# A nanobody against a Microgenomates toxin, mutation by mutation

The target is a toxin from the Microgenomates group, or possibly one domain of it. The binder is a 120-residue nanobody.

Target sequence: MKPVRFSEEKNAWLKVNRGIDFEEISKSIKKGKIVKVINHPNKKRYPKQRMFLVNSRNYIFIVPFIEESEYIFLKTIYPSRKYTKQYLKVRRILK

Starting binder sequence: EVQLLESGGGLVQPGGSLRLSCAASGFTISEDGMSWVRQAPGKGPEWVSAIAAFFGTTDYADSVKGRFTISRDNSKNTLYLQMNSLRAEDTAVYYCAKGSGYDPTLLDYRGQGTLVTVSS

The predicted pose of the binder on its target:
């Protein structure tokens, strides 16, 4: 598996300002919690970026990234209510 | 247009093996999680296995761990389920599904299914 990297400065900012960081997201990724990969909606400004939809804390986070030859670089993390509703519905008990 | 076509089902004796295939079109299987779900006669659907988007981390229901292996071939856009040490309780219609969720009733899309019958 290609290693995951990120900015330590951005990581600290995310922890303080959004209550989630790249360490937590990286753990979720390693546990197989990438639900989907989508294109970045602003291809003109970010032509190399795609986005992970990552399940963490039973919530979907959008994680823009760039794939390099030797690593995956995570750019930021923000929560998505839309994708949480779409991908993480309340589990039905079928008994 | 998303299409999933399962194949490889059939009649097999207990202890036997089968390999199921799911040919996908209309999307790139490595960009979505993928699952296998099965439905035994007269029963509700049961999640069997999933493979995550991008890195391909796998997971299995306890009932099939150590016997079944999910895999994919991205160059062929095809999902596989290798089933070994088959038991009578594995008899079901097997569906591949777009999505890696554990609730088989909430998956986005599934194919028509392929029947696996395990019988003496």
């Amino acid at each position: 598996m290609k290693p995951v990297r990120f900015s330590e400065e951005k990581n600290a900012w995310l922890k303080v300002n959004r209550g989630i960081d790249f360490e937590e997201i990286s753990k979720s990724i390693k546990k197989g919690k990438i639900v989907k990969v989508i294109n970045h909606p602003n291809k003109k400004r970010y032509p190399k970026q795609r986005m992970f939809l990552v399940n963490s804390r039973n919530y979907i986070f959008i994680v823009p990234f760039i794939e390099e030859s030797e690593y995956i670089f995570l750019k930021t993390i923000y929560p998505s209510r839309k994708y949480t509703k779409q991908y993480l519905k309340v589990r039905r008990i079928l008994k | 247009e998303v299409q999933l076509l399962e194949s490889g089902g059939g009649l097999v004796q207990p202890g036997g093996s089968l390999r199921l295939s799911c040919a996908a079109s209309g999307f790139t299987i490595s960009e979505d999680g993928m699952s296998w779900v099965r439905q035994a006669p007269g029963k509700g659907p049961e999640w069997v296995s999933a493979i995550a988007a991008f890195f391909g981390t796998t997971d299995y229901a306890d009932s099939v761990k150590g016997r079944f292996t999910i895999s994919r071939d991205n160059s062929k856009n095809t999902l596989y389920l290798q089933m070994n040490s088959l038991r009578a309780e594995d008899t079901a219609v097997y569906y591949c599904a777009k999505g890696s969720g554990y609730d088989p009733t909430l998956l986005d899309y599934r194919g028509q299914g392929t029947l696996v019958t395990v019988s003496s």

Numbering is sequential along each chain, not by an antibody scheme. All structures and binding outcomes here are computed predictions, not assay results.

The target's site runs from a helix (I29–K31) through a loop (G32–I34) into a strand (V35–V37). It also includes F52, F65 and I72 on other strands, and both ends of the chain. The starting binder meets it mainly through two loops, CDR1 and CDR2. Each round mutates the running best, and only improvements are carried forward.

## Round 1: A53G

Binder A53, in CDR2, makes a backbone hydrogen bond with target I34 and rests against target I34 and K36. Following A53G, the complex is predicted to be far less stable. No reliable pose emerges; losing the methyl group may both remove packing and loosen the loop.

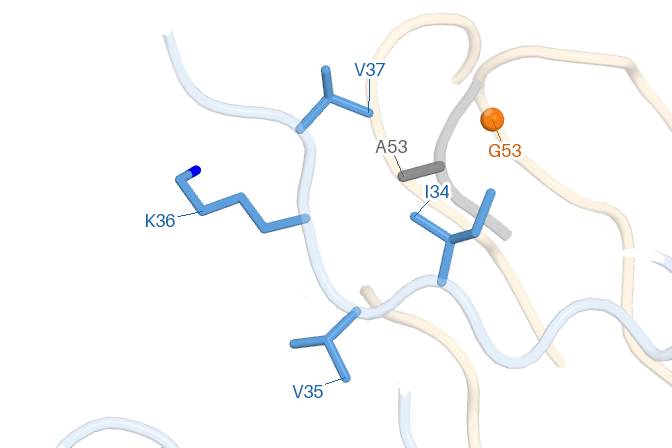
A53G, with the old side chain gray, the new residue orange, and target I34, V35, K36 and V37 blue. Each close-up shows one of several predicted models, with close polar atoms joined by dashes; the text counts only contacts that most of the models share.

## Round 2: A52S/F54L

In CDR2, binder A52 touches target G32, while binder F54 sits against target V37, F52, F65 and I72. The pair is worth a look because it sharply impairs predicted binding. The binder's placement becomes uncertain. Leucine may fill the hydrophobic patch less well, but this round cannot separate the mutations.

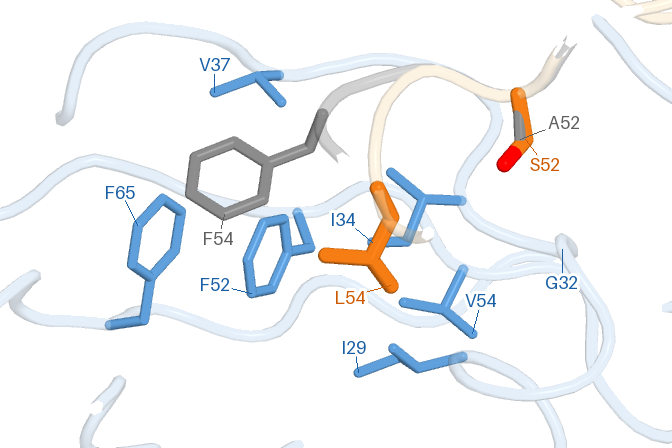
A52S/F54L laid onto the earlier pose, near target G32, V37, F52 and F65.

## Round 3: T57G

Binder T57, also in CDR2, leans on target G32. With T57G on the binder, predicted binding is far down against the running best. There is no dependable pose to inspect, but glycine plausibly gives up both that contact and threonine's restraint on the backbone.

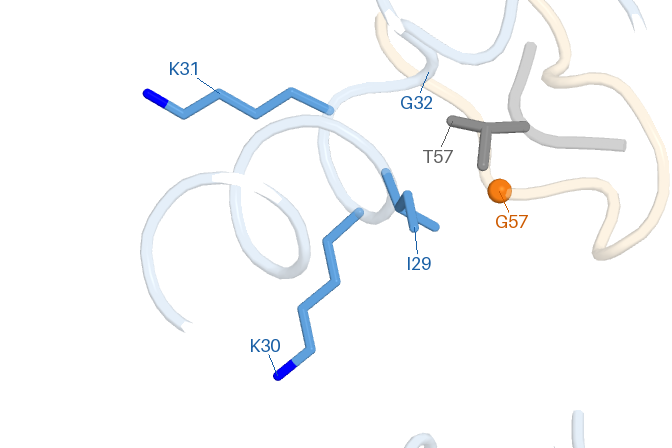
T57G beside target I29, K30, K31 and G32.

## Round 4: A52I/T57Q

This pair enlarges the two binder residues that touch target G32. Following A52I/T57Q, the modelled complex is much less stable. Its geometry is unresolved. Because glycine lets a partner approach closely, there may be little room for either larger side chain.

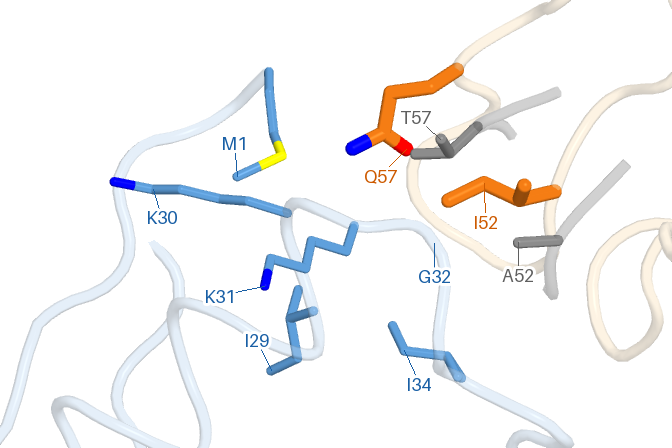
A52I/T57Q near target I29, K31, G32 and I34.

## Round 5: S100Q

Binder S100, in CDR3, has no lasting target contact. S100Q is instructive because it hardly moves predicted binding. Glutamine hydrogen-bonds to the backbone of target G32 and lies against target V35, but the cost of stripping water from its amide may cancel the gain. Serine stays.

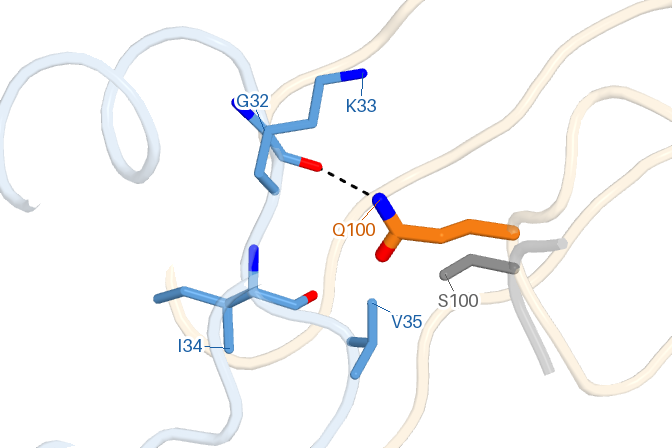
S100Q beside target G32, K33, I34 and V35.

## Round 6: E31Y/A53M

Binder E31, in CDR1, pairs its backbone with target V37, and binder A53 nestles against target I34 and K36. E31Y/A53M puts predicted binding far below the running best. No trustworthy pose results. Methionine may crowd the alanine's space, though the tyrosine could also contribute.

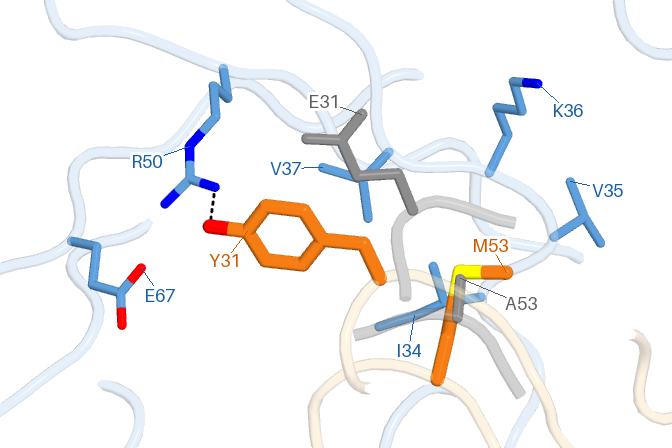
E31Y/A53M near target I34, K36, V37, R50 and E67.

## Round 7: I29L/D108E

Neither binder I29 (CDR1) nor binder D108 (CDR3) contacts the target consistently. Following I29L/D108E, the complex is predicted to be about equally stable. Neither replacement gains a steady contact, as one might expect of such conservative changes, and neither is kept.

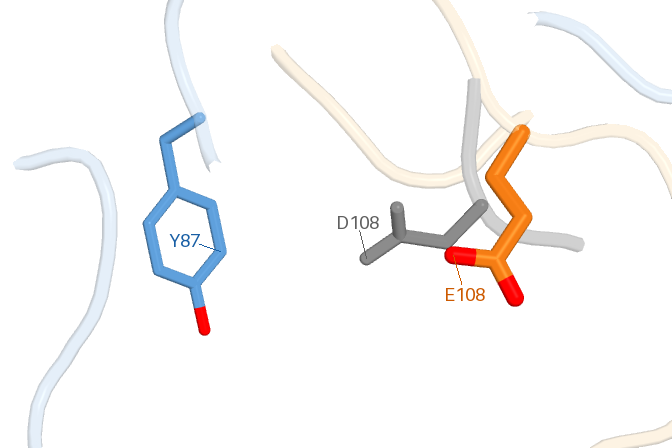
D108E with target Y87.

## Round 8: G33I/T105S

Binder G33, in CDR1, shares a backbone hydrogen bond with target V35, while binder T105, in CDR3, grazes target R92. G33I/T105S deserves attention because it improves predicted binding, becoming the running best.

Isoleucine keeps the hydrogen bond and adds packing against target V35; serine still only brushes target R92. The added hydrophobic contact is a plausible explanation, but neither mutation is tested alone.

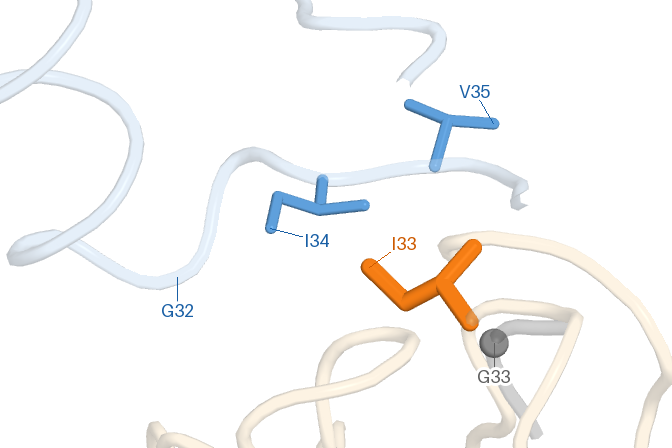
G33I beside target G32, I34 and V35.

## Round 9: A52S

Binder A52, against target G32, now changes by itself. With A52S, predicted binding is up on the running best, and the serine is carried forward.

It touches the same glycine, while binder E31 loses its packing on target V37, so the contacts do not explain the gain. The result suggests F54L is the liability in round 2, although the background differs.

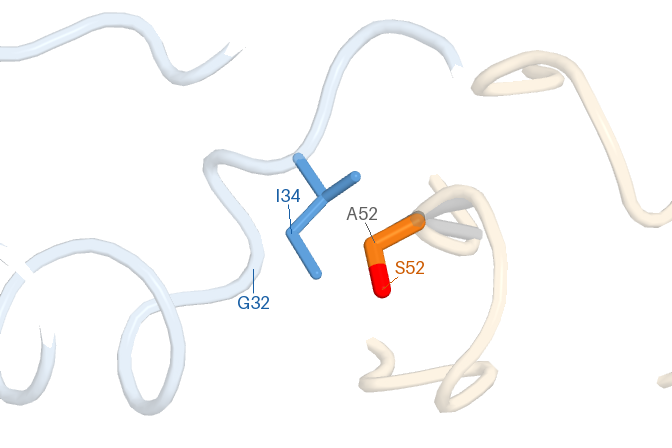
A52S beside target G32 and I34.

## Round 10: A53F/S105D

Binder A53 fits against target I34 and K36, and binder S105 skims target R92. Following A53F/S105D, the computed complex is far less stable. It has no convincing pose. Aspartate might suit a nearby arginine, so crowding by phenylalanine seems the likelier cause, though it is not isolated.

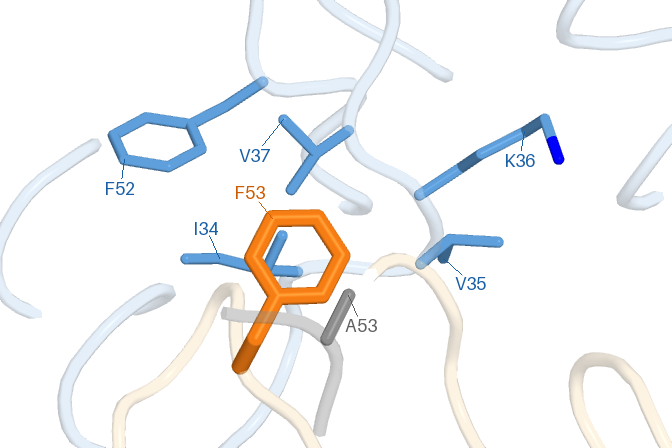
A53F laid onto the earlier pose, near target I34, K36, V37 and F52.

## Round 11: T57W/D108T

Binder T57 rests on target G32, and binder D108 now lightly touches target I93. The pair is notable for greatly impairing predicted binding. The binder cannot be placed reliably. Tryptophan may be too bulky beside the target's loop, but losing the aspartate could matter too.

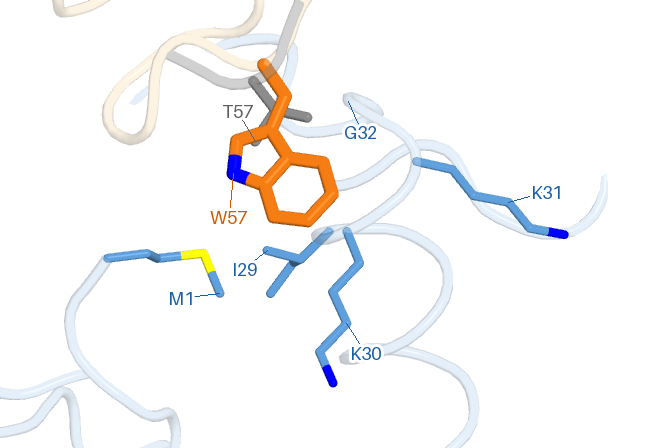
T57W near target M1, I29, K30, K31 and G32.

## Round 12: I33G/S100L

Binder I33 both hydrogen-bonds and packs with target V35, whereas binder S100 has no regular partner. I33G/S100L lifts predicted binding above the running best, and both mutations are kept.

Glycine retains the backbone bond but loses the packing, and leucine now lies against target K33 and V35. Binder framework residues Q39, P45 and Y95 also gain contact with target L94. Leucine may take over covering the valine, without the penalty of burying glutamine's polar group.

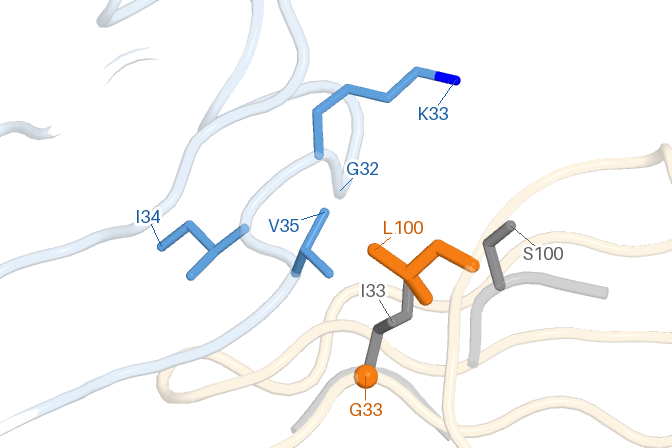
I33G/S100L beside target G32, K33, I34 and V35.

## Round 13: S52M

Binder S52 sits against target G32. Following S52M, the complex is expected to be much less stable. No clear pose remains. This single change supports the inference from round 4 that the position has room only for a small side chain.

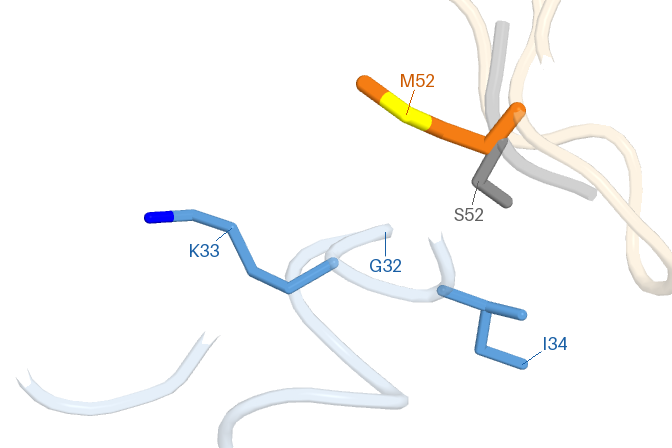
S52M beside target G32, K33 and I34.

## Round 14: D32G/L107F

Binder D32, in CDR1, forms a salt bridge with target K36; binder L107, in CDR3, just reaches target R92. D32G/L107F merits a look because it severely impairs predicted binding.

Glycine only grazes target V35 and K36, and phenylalanine finds no stable contact. Binder Q39 and Y95 let go of target L94, and binder L106 of target L88. The lost salt bridge is a likely contributor, especially since binder K98 puts another positive charge near target K36, but L107F may share the blame.

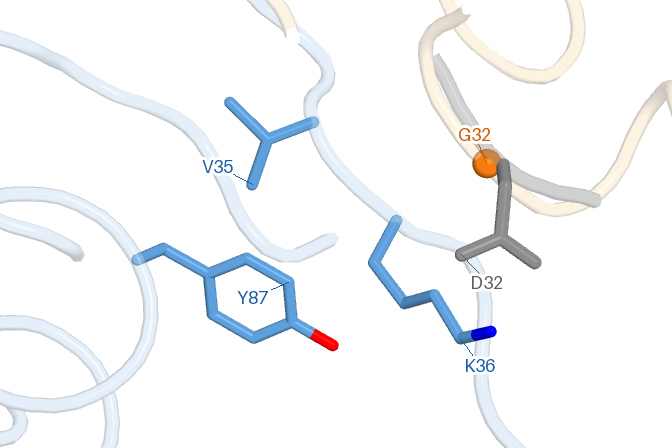
D32G with target V35, K36 and Y87.

## Round 15: F55V/T57H

Binder F55, in CDR2, spans target M1, V4, I29, I34 and I72, while binder T57 touches target G32. With F55V/T57H, predicted binding falls far below the running best. The pose is uncertain. Valine probably cannot cover so broad a hydrophobic surface, and histidine may fit poorly in threonine's place.

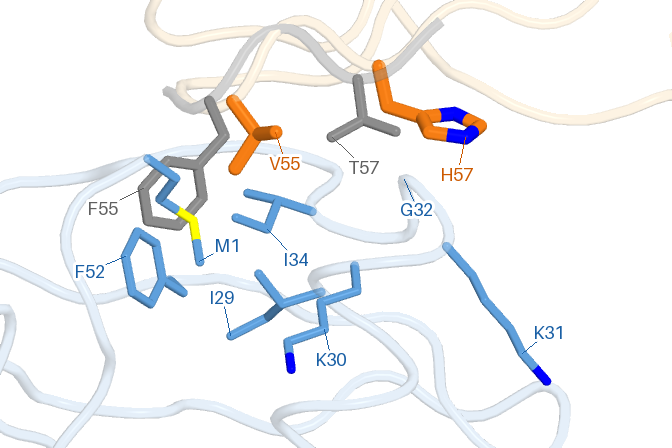
F55V/T57H near target M1, I29, G32 and I34.

## Round 16: A53L/L100I

Binder A53 contacts target I34 and K36, and binder L100 contacts the alternating target residues K33 and V35. Following A53L/L100I, the modelled complex is far less stable. Its contacts cannot be read with confidence. Excess bulk at binder position 53 fits earlier rounds, though isoleucine's different branching may also hurt.

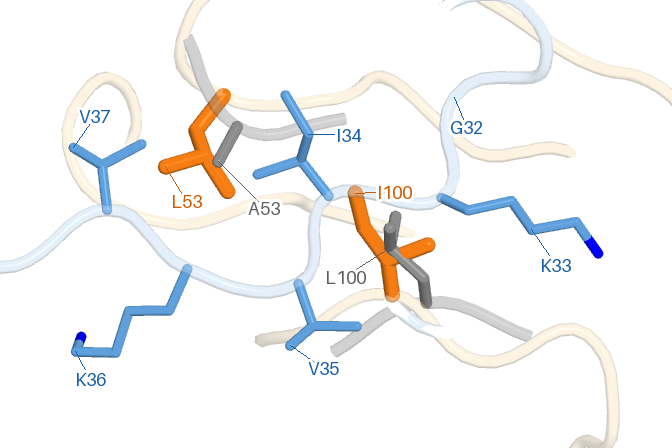
A53L/L100I along target G32 through V37.

## Round 17: A53G/S105T

Binder A53 still lies against target I34 and K36. Binder S105 now hydrogen-bonds to target R91 and pairs its backbone with target R92. A53G/S105T is informative because it strongly impairs predicted binding. No dependable pose emerges. Given round 1, A53G could account for this alone, leaving threonine's effect unknown.

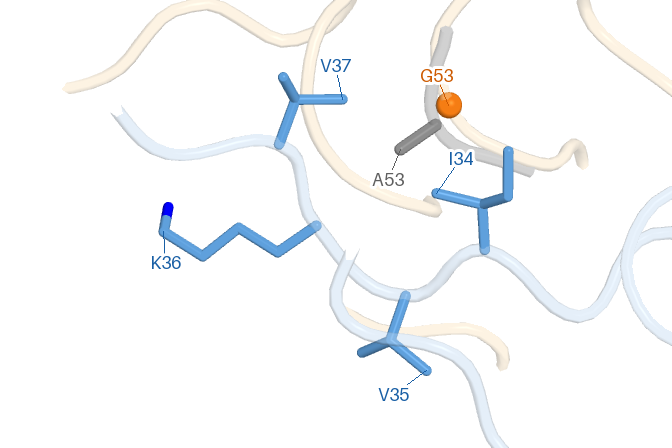
A53G laid onto the earlier pose, beside target I34, V35, K36 and V37.

## The overall best design

The round 12 variant ranks highest, with predicted binding far better than the start and a confidently modelled interface. It differs from the start by A52S/S100L/T105S, since binder position 33 returns to glycine.

Final sequence: EVQLLESGGGLVQPGGSLRLSCAASGFTISEDGMSWVRQAPGKGPEWVSAISAFFGTTDYADSVKGRFTISRDNSKNTLYLQMNSLRAEDTAVYYCAKGLGYDPSLLDYRGQGTLVTVSS

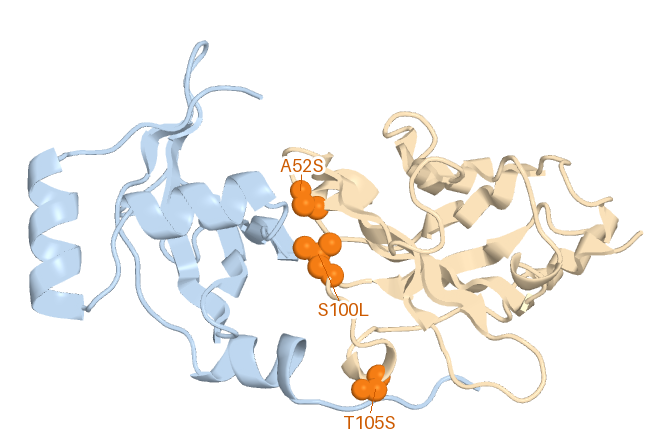
The final complex, with the target pale blue, the binder pale orange and side chains that differ from the start as orange spheres.

## What this target wants from a binder

The predictions favor backbone hydrogen bonds from binder positions 31, 33 and 53 to target V37, V35 and I34, respectively. Alongside them, the binder's aromatic F54 and F55 cover the hydrophobic patch, and its acidic D32 meets target K36. Nonpolar cover for target V35 also appears useful, supplied in the best design by binder L100.

At the target's C-terminal end, binder D103 forms a salt bridge with target R91, binder S105 and L106 add hydrogen bonds, and the framework and binder Y109 surround target L94. Their individual contributions are untested.

In the binder's CDR2, the predictions favor a close fit: serine at 52, alanine at 53 and threonine at 57. They argue against bulky residues at any of these, and against glycine at 53 or 57. Shrinking either phenylalanine or removing the charge of binder D32 also looks unfavorable, although that evidence comes only from paired mutations.